User: Which surface of the target, an HNH endonuclease, does this minibinder cover?

Reply: Its third and fourth helices cover a helical stretch, the loop after it, and a nearby patch of strand and loop. Every structure and outcome here is computed, not measured.

User: Here is the target: MPIRPENRDRYPDNWPDISQHIRFDRAAGRCECVGECGRGTHPGRCPNFHDGEAYGTGSKVVLTTAHLNHQPEDCHPENLRAMCQGCHNAYDAAHRRQTRAETRRRAAENAGQLELPAA

And the starting binder, our first baseline: MSKEELKKALEEVMKLSLEEGLELFKSVMEEMVKELEEYGLDQEARNFEAAAKKSYRIYKKRLKKGKLTPEMIVNQIEQYFDIYREFIEEAKKQ

Computed backbone of the complex, before any changes:
Amino acid sequence: MPIRPENRDRYPDNWPDISQHIRFDRAAGRCECVGECGRGTHPGRCPNFHDGEAYGTGSKVVLTTAHLNHQPEDCHPENLRAMCQGCHNAYDAAHRRQTRAETRRRAAENAGQLELPAA
Amino acid sequence: MSKEELKKALEEVMKLSLEEGLELFKSVMEEMVKELEEYGLDQEARNFEAAAKKSYRIYKKRLKKGKLTPEMIVNQIEQYFDIYREFIEEAKKQ
């Protein structure tokens, strides 16, 4: 998965080495998602392997390295997961929904605390 | 492959040269692939084999650069063994 231009400076220079270690040393080329993606497609650890066939579809799997807290700067191994593109995309989509909901909640809280009651 | 055979292979990696240890890794992976095929786990065997070949290529490059350690080979064999055992045990539930 390519790094978006607006996020490029947030990644360490050795990101390719970090990603290779996570995907191919720790993960043994297998997706490490154990349900974080929320897709409901696997009861335990995702069975998909890099360059292999995706279970169900047969499509070629491309393993990527996801940041669990969605902060590219945090490359501690416990924050990183090898994820197939399907799991990674779903995990990021869930985060975008959660962030949108949190932003709305904080705006409502600030409006209630900073403004005189409006009827 | 049994846990006893695994333990013997891991001990051998620590005694061998890195070149020999990497070839032992390849041999151990091929044995696991064969056993997955014998259990009728053809997709698992193909995926496992593709991943193991990728690991072999990465480690061969590290060897040429002087960056491969015996511990990397040992850890990698252990990771693949755990995956292999998971697949076999799941098939036995059927």
């Amino acid at each position: 998965m390519p790094i978006r231009p607006e996020n490029r400076d947030r990644y360490p220079d050795n990101w390719p080495d970090i990603s290779q270690h996570i995907r191919f040393d720790r993960a043994a080329g297998r997706c490490e998602c154990v349900g974080e993606c929320g897709r409901g497609t696997h009861p335990g650890r995702c069975p998909n392997f890099h360059d292999g066939e995706a279970y169900g579809t047969g499509s070629k799997v491309v393993l990527t390295t996801a940041h669990l807290n969605h902060q590219p700067e945090d490359c501690h191994p416990e924050n990183l997961r090898a994820m197939c593109q399907g799991c990674h995309n779903a995990y990021d989509a869930a985060h975008r929904r959660q962030t949108r909901a949190e932003t709305r909640r904080r705006a409502a809280e600030n409006a209630g605390q900073l403004e005189l009651p409006a009827a | 492959m049994s846990k006893e055979e695994l333990k013997k292979a891991l001990e051998e990696v620590m005694k061998l040269s890195l070149e020999e240890g990497l070839e032992l890794f390849k041999s151990v992976m091929e044995e696991m692939v064969k056993e997955l095929e014998e259990y009728g786990l053809d997709q698992e065997a193909r995926n496992f084999e593709a991943a193991a070949k990728k690991s072999y290529r990465i480690y061969k490059k590290r060897l040429k650069k002087g960056k491969l350690t015996p511990e990397m080979i040992v850890n990698q064999i252990e990771q693949y063994f755990d995956i292999y055992r998971e697949f076999i045990e799941e098939a036995k539930k059927q």

The first mutant is A9→K/Q43→F/A51→G/S55→T. In helix 3, binder Q43 hydrogen-bonds to the backbone of target E53 and touches Y55. Binder A51 meets target F49, binder S55 grazes target F24, and binder A9 is off the interface.

Reply: It ranks higher and becomes the baseline. F43 lies against target E53 and Y55, while binder N47, A50 and K54 gain contacts with target E53, D51 and H50. Aromatic packing and the room left by glycine may help, but neither is tested alone.

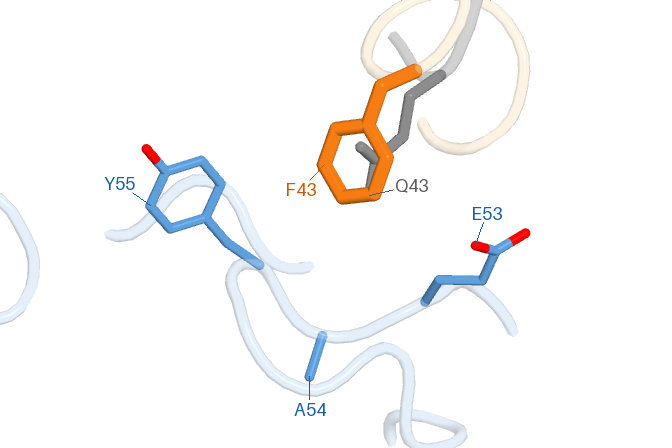
Q43→F beside target E53, A54 and Y55, with the old side chain gray, the new orange and target residues blue. Each close-up shows one of several predicted models, with close polar atoms joined by dashes; some don't hold up in repeat predictions, and the text doesn't count them.

User: What about A50→Q/E86→D? A50 rests on target D51, and E86, in helix 4, forms a salt bridge with target R30.

Reply: Predicted affinity is far lower. Q50 only brushes target H50 and D51, and the salt bridge disappears. Aspartate keeps the charge but is probably too short, and glutamine may fit poorly.

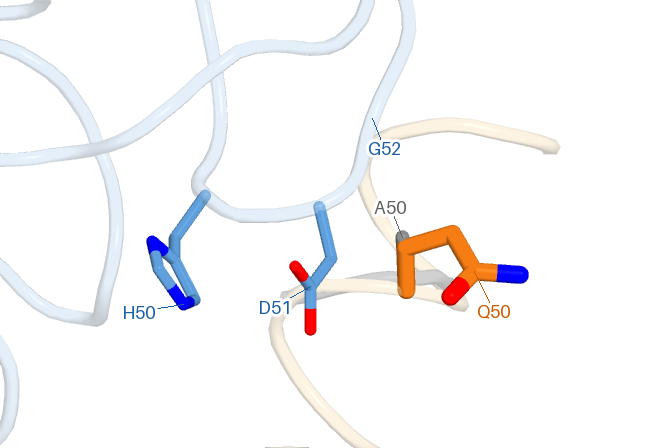
A50→Q near target H50, D51 and G52.

User: And N47→D/F48→M/R62→D/Y80→N? N47 touches target F49, G52 and E53, hydrogen-bonding to E53's backbone, and F48 grazes target F49. R62 bonds with target Q20 and D25, and Y80 with the backbone of target A28.

Reply: This mutant ranks far lower, with no reliable bound arrangement. Placing aspartates near the target's acidic E53 and D25 plausibly causes repulsion.

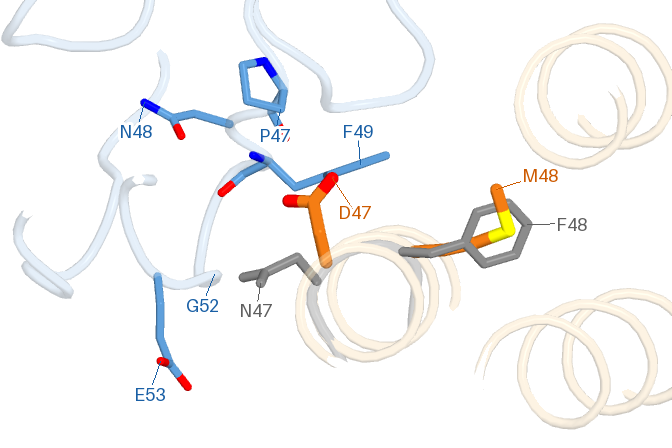
N47→D/F48→M overlaid on the baseline's pose, near target F49, G52 and E53.

User: How does F43→Y/R46→W/F48→Y/Q76→H fare? F43 covers target E53 and Y55, R46 pairs with target E53, F48 skims target F49, and Q76 hydrogen-bonds to target D25's backbone.

Reply: It is expected to be a weaker binder. Y43 hydrogen-bonds to the backbone of target E53 and Y55, and H76 meets target A28, but W46 hardly reaches target E53. The new bonds may not repay the lost salt bridge.

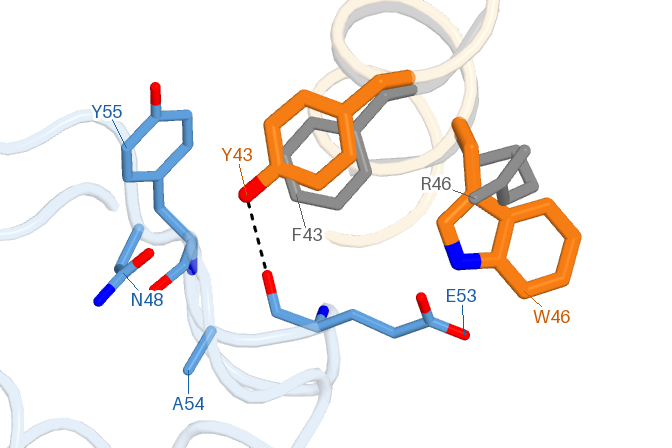
F43→Y/R46→W beside target E53, A54 and Y55.

User: Consider F43→V/Q79→E. Again F43 lies on target E53 and Y55, while Q79 hydrogen-bonds to target D25's backbone.

Reply: Predicted affinity is lower. V43 loses target Y55, and E79 only skims target R26 and A28. Valine seems too small, and glutamate cannot donate a hydrogen bond as glutamine does.

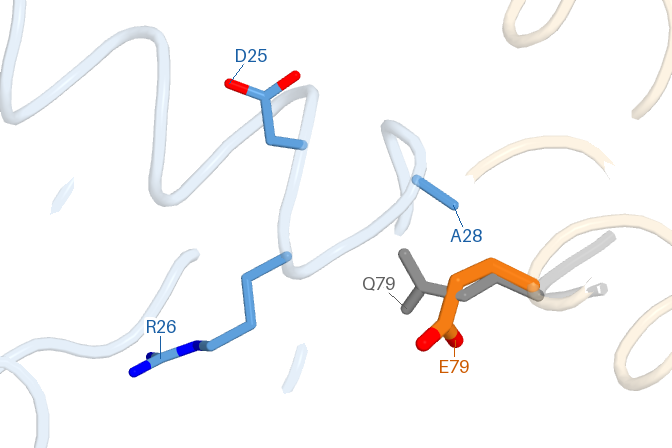
Q79→E near target D25, R26 and A28.

User: What of F43→Y/A50→G, altering the ring on target Y55 and the methyl on target D51?

Reply: It ranks far lower. Y43 makes its backbone bonds again, but G50 leaves target D51, and binder R46 loses its salt bridge to target E53. Glycine may loosen the helix, or tyrosine may shift it.

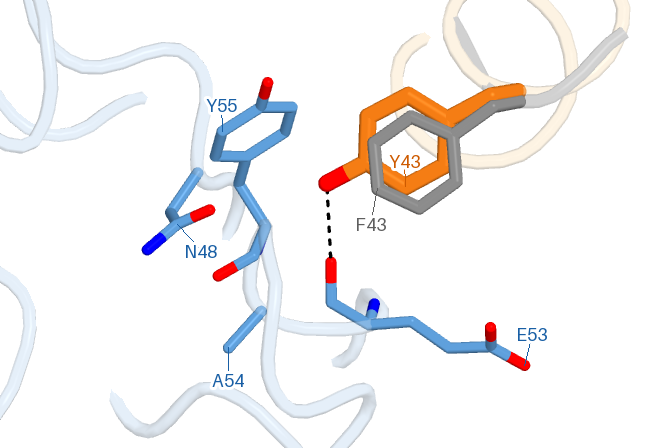
F43→Y beside target E53, A54 and Y55.

User: And M32→L/F43→Q/T55→S/F87→L? This restores the starting residues near target Y55 and F24. F87 leans on target R30 and F49, and M32 is off the interface.

Reply: A weaker binder is expected. Q43 still touches target Y55, but L87 makes no lasting contact. Losing the rings at both ends of this patch is a likely cause.

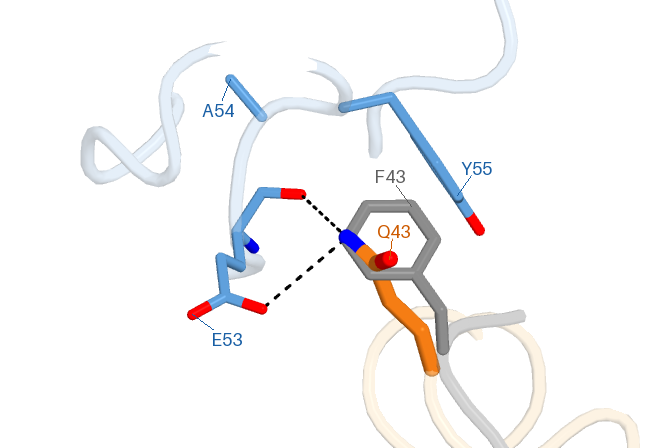
F43→Q beside target E53, A54 and Y55.

User: Take I83→T/E86→P. I83 sits against target F49, and E86 pairs with target R30.

Reply: The mutant ranks far lower. T83 touches target R30 and F49, but the salt bridge goes, and binder F87 loses target F49. Proline probably distorts helix 4 as well as removing the charge.

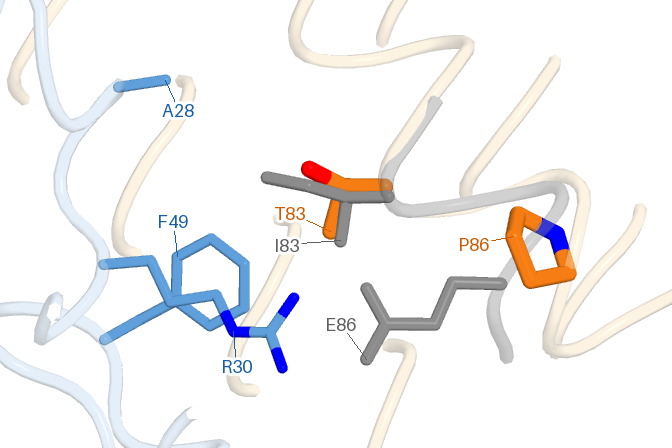
I83→T/E86→P near target A28, R30 and F49.

User: What happens with N47→M/K54→H? N47 holds target E53's backbone and touches F49 and G52, while K54 lies along target F24 and H50.

Reply: Predicted affinity is about the same, so the baseline stays. M47 contacts target P47, F49 and Y55, and H54 keeps lysine's partners. Hydrophobic packing may offset the lost hydrogen bond and the salt bridge from binder R46, which also goes.

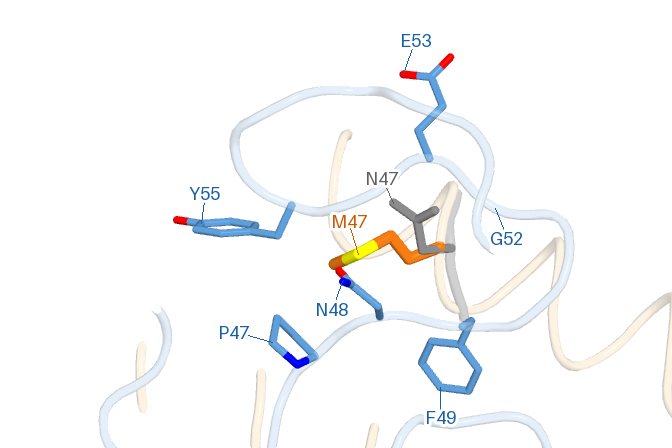
N47→M among target P47, F49, E53 and Y55.

User: How about Q79→K/Y84→M? Q79 bonds to target D25's backbone, and Y84 has no lasting target contact.

Reply: This is expected to be a stronger binder, and it becomes the baseline. K79 lies along target R26 and A28, and binder F48 now settles against target F49. Lysine's long chain may suit that surface, or M84 may adjust the binder's own packing.

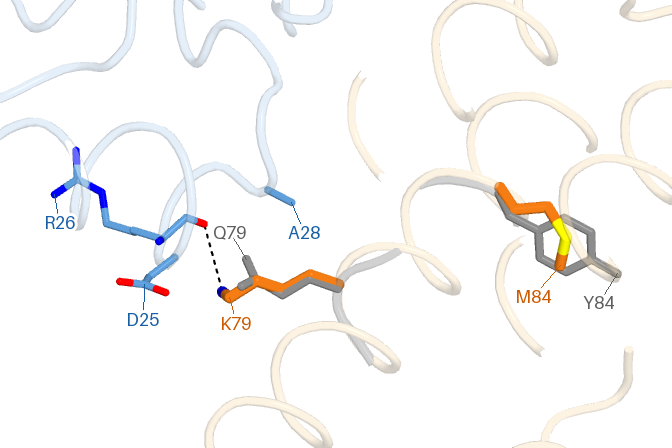
Q79→K/Y84→M near target D25, R26 and A28.

User: And K54→A/I58→V? K54 contacts target F24 and H50, and I58 contacts target Q20 and F24.

Reply: It ranks about level. A54 makes only glancing contacts, while V58 keeps both partners. Lysine's packing appears dispensable here.

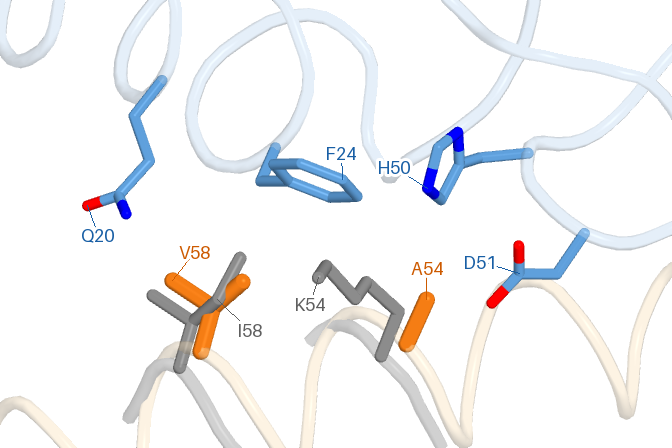
K54→A/I58→V near target Q20, F24, H50 and D51.

User: What about K79→F/F87→H? K79 rests on target R26 and A28, and F87 on target R30 and F49.

Reply: Predicted affinity is far lower, and no dependable complex emerges. A rigid ring may crowd position 79, and polar histidine may be a poor partner for target F49.

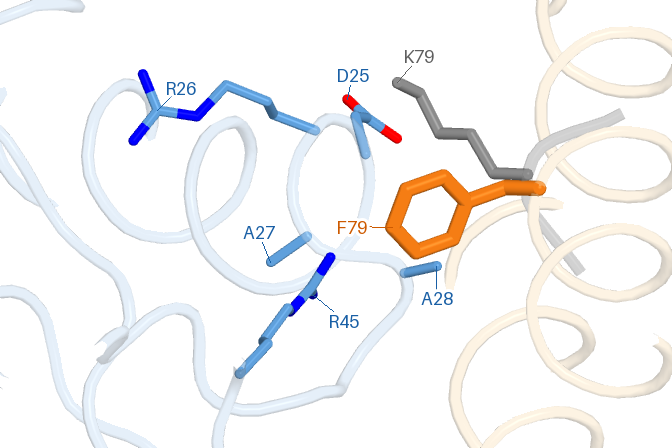
K79→F near target D25, R26 and A28.

User: Consider R46→A/N47→V/F48→V/Q76→R. R46 and N47 grip target E53, F48 meets target F49, and Q76 bonds to target D25's backbone.

Reply: A much weaker binder is expected, and its placement is uncertain. Both polar links to target E53 are removed, seemingly without the compensating reach of methionine at 47. Adjacent valines may also strain the helix.

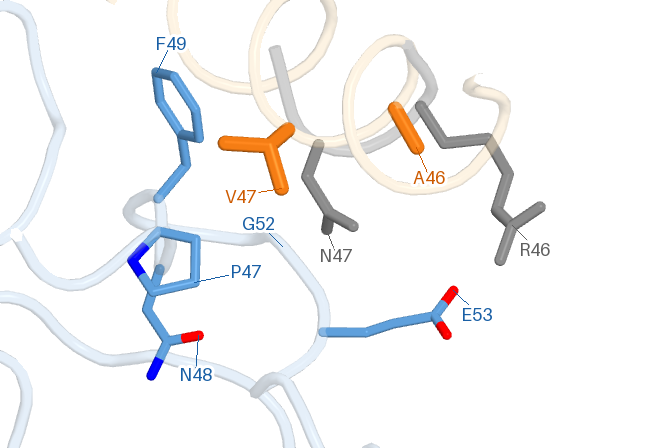
R46→A/N47→V overlaid on the baseline's pose, near target F49, G52 and E53.

User: And F48→M/A50→R/I58→N/Q76→Y? The old residues touch, respectively, target F49, D51, the Q20 and F24 pair, and D25.

Reply: It ranks far lower, without a trustworthy pose. Arginine may be too bulky at 50 despite the nearby acid, and asparagine too polar beside target F24.

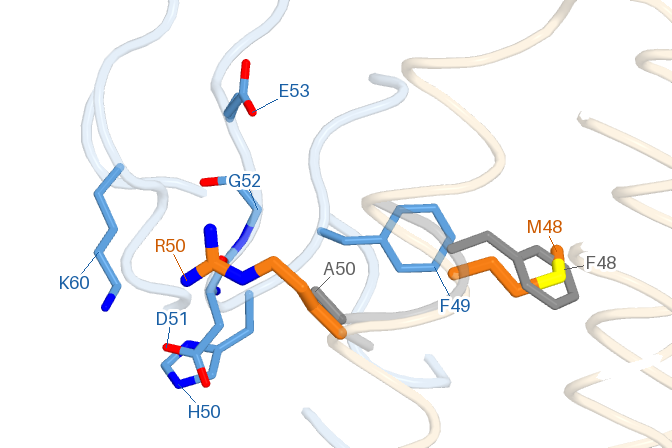
F48→M/A50→R overlaid on the baseline's pose, near target F49, H50 and D51.

User: How does V33→A/I58→V/K60→R/P70→K do? Only I58 contacts the target, at Q20 and F24.

Reply: Predicted affinity is essentially unchanged. V58 again keeps both contacts, and the others stay off the interface, suggesting that a smaller branched residue suffices at 58.

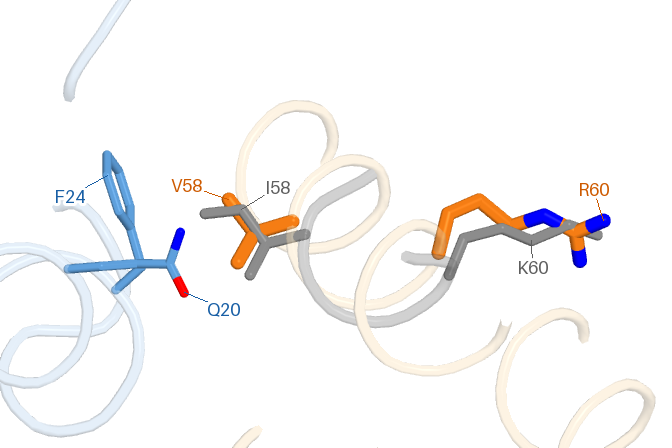
I58→V/K60→R, with target Q20 and F24.

User: What of E20→D/K61→S/Q76→V/K92→L? Only Q76 engages the target, through D25's backbone.

Reply: The ranking holds roughly steady. V76 touches target A28, which binder K79 lets go. The hydrogen bond from 76 looks optional.

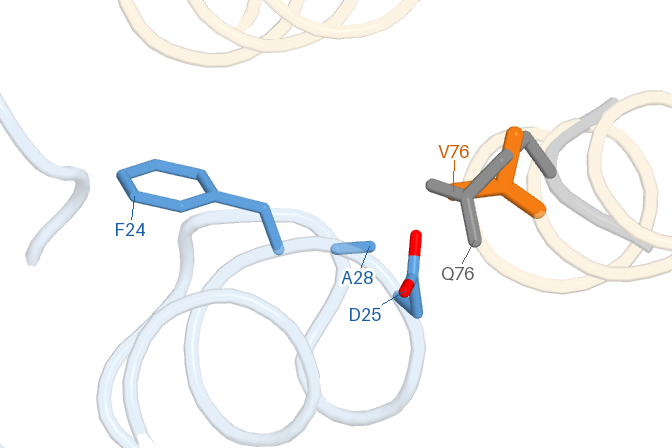
Q76→V near target F24, D25 and A28.

User: And L6→F/Q76→V? L6 is off the interface in helix 1, and Q76 has that same bond to target D25.

Reply: It is expected to bind about as well as the baseline. Here V76 merely grazes target F24 and D25, so its contact with target A28 seems unnecessary too.

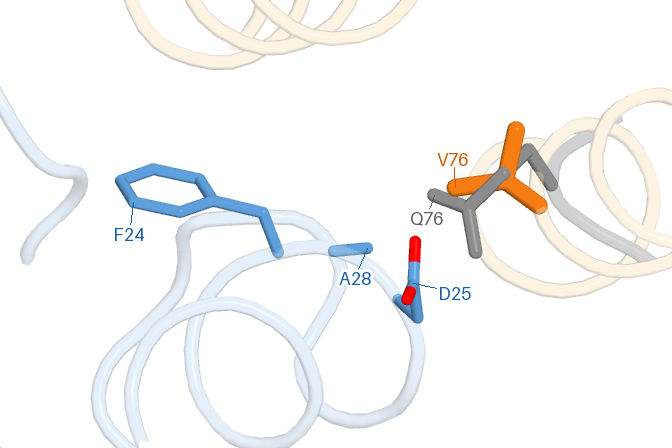
Q76→V beside target F24, D25 and A28.

User: What about Q76→H/Y80→I? They hydrogen-bond to the backbone of target D25 and A28, respectively.

Reply: Predicted affinity is similar again. H76 rests on target A28, I80 hardly touches it, and binder E44 gains a hydrogen bond to target Y55. These contacts may balance the losses.

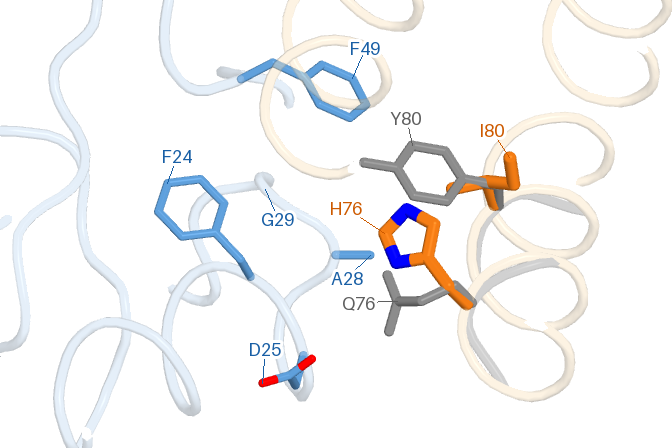
Q76→H/Y80→I near target F24, D25 and A28.

User: Which design is best overall?

Reply: The one carrying A9→K/Q43→F/A51→G/S55→T/Q79→K/Y84→M, which ranks far higher than the start and has a confidently modelled interface: MSKEELKKKLEEVMKLSLEEGLELFKSVMEEMVKELEEYGLDFEARNFEAGAKKTYRIYKKRLKKGKLTPEMIVNQIEKYFDIMREFIEEAKKQ

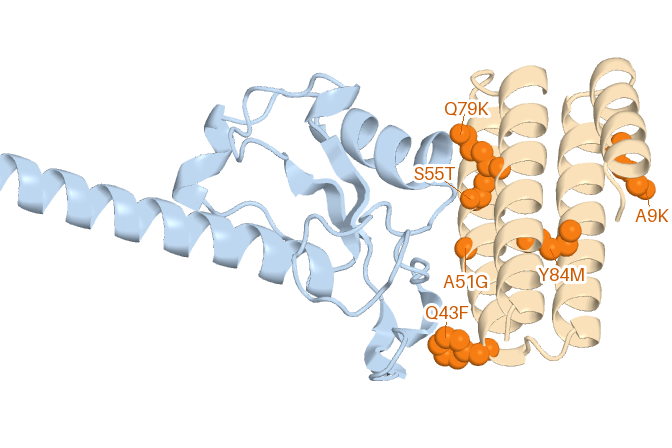
The final complex, target pale blue and binder pale orange, with side chains that differ from the start as orange spheres.

User: So what does this target want?

Reply: The predictions favor a hydrophobic cluster around target F49, supplied by binder F48, I83 and F87, plus phenylalanine at 43 against target Y55. Charged partners surround it: binder R46, R57 and R62 pair with target E53, D51 and D25, and binder E86 with target R30. Alanine suits binder position 50, asparagine or methionine 47, isoleucine or valine 58, and lysine 79. Binder positions 54, 76 and 80 allow some variety.

The predictions argue against acids facing the target's acids, shortening E86, proline within helix 4, and replacing A50, F43 or F87. Because changes always come in groups, each single-position preference remains an inference.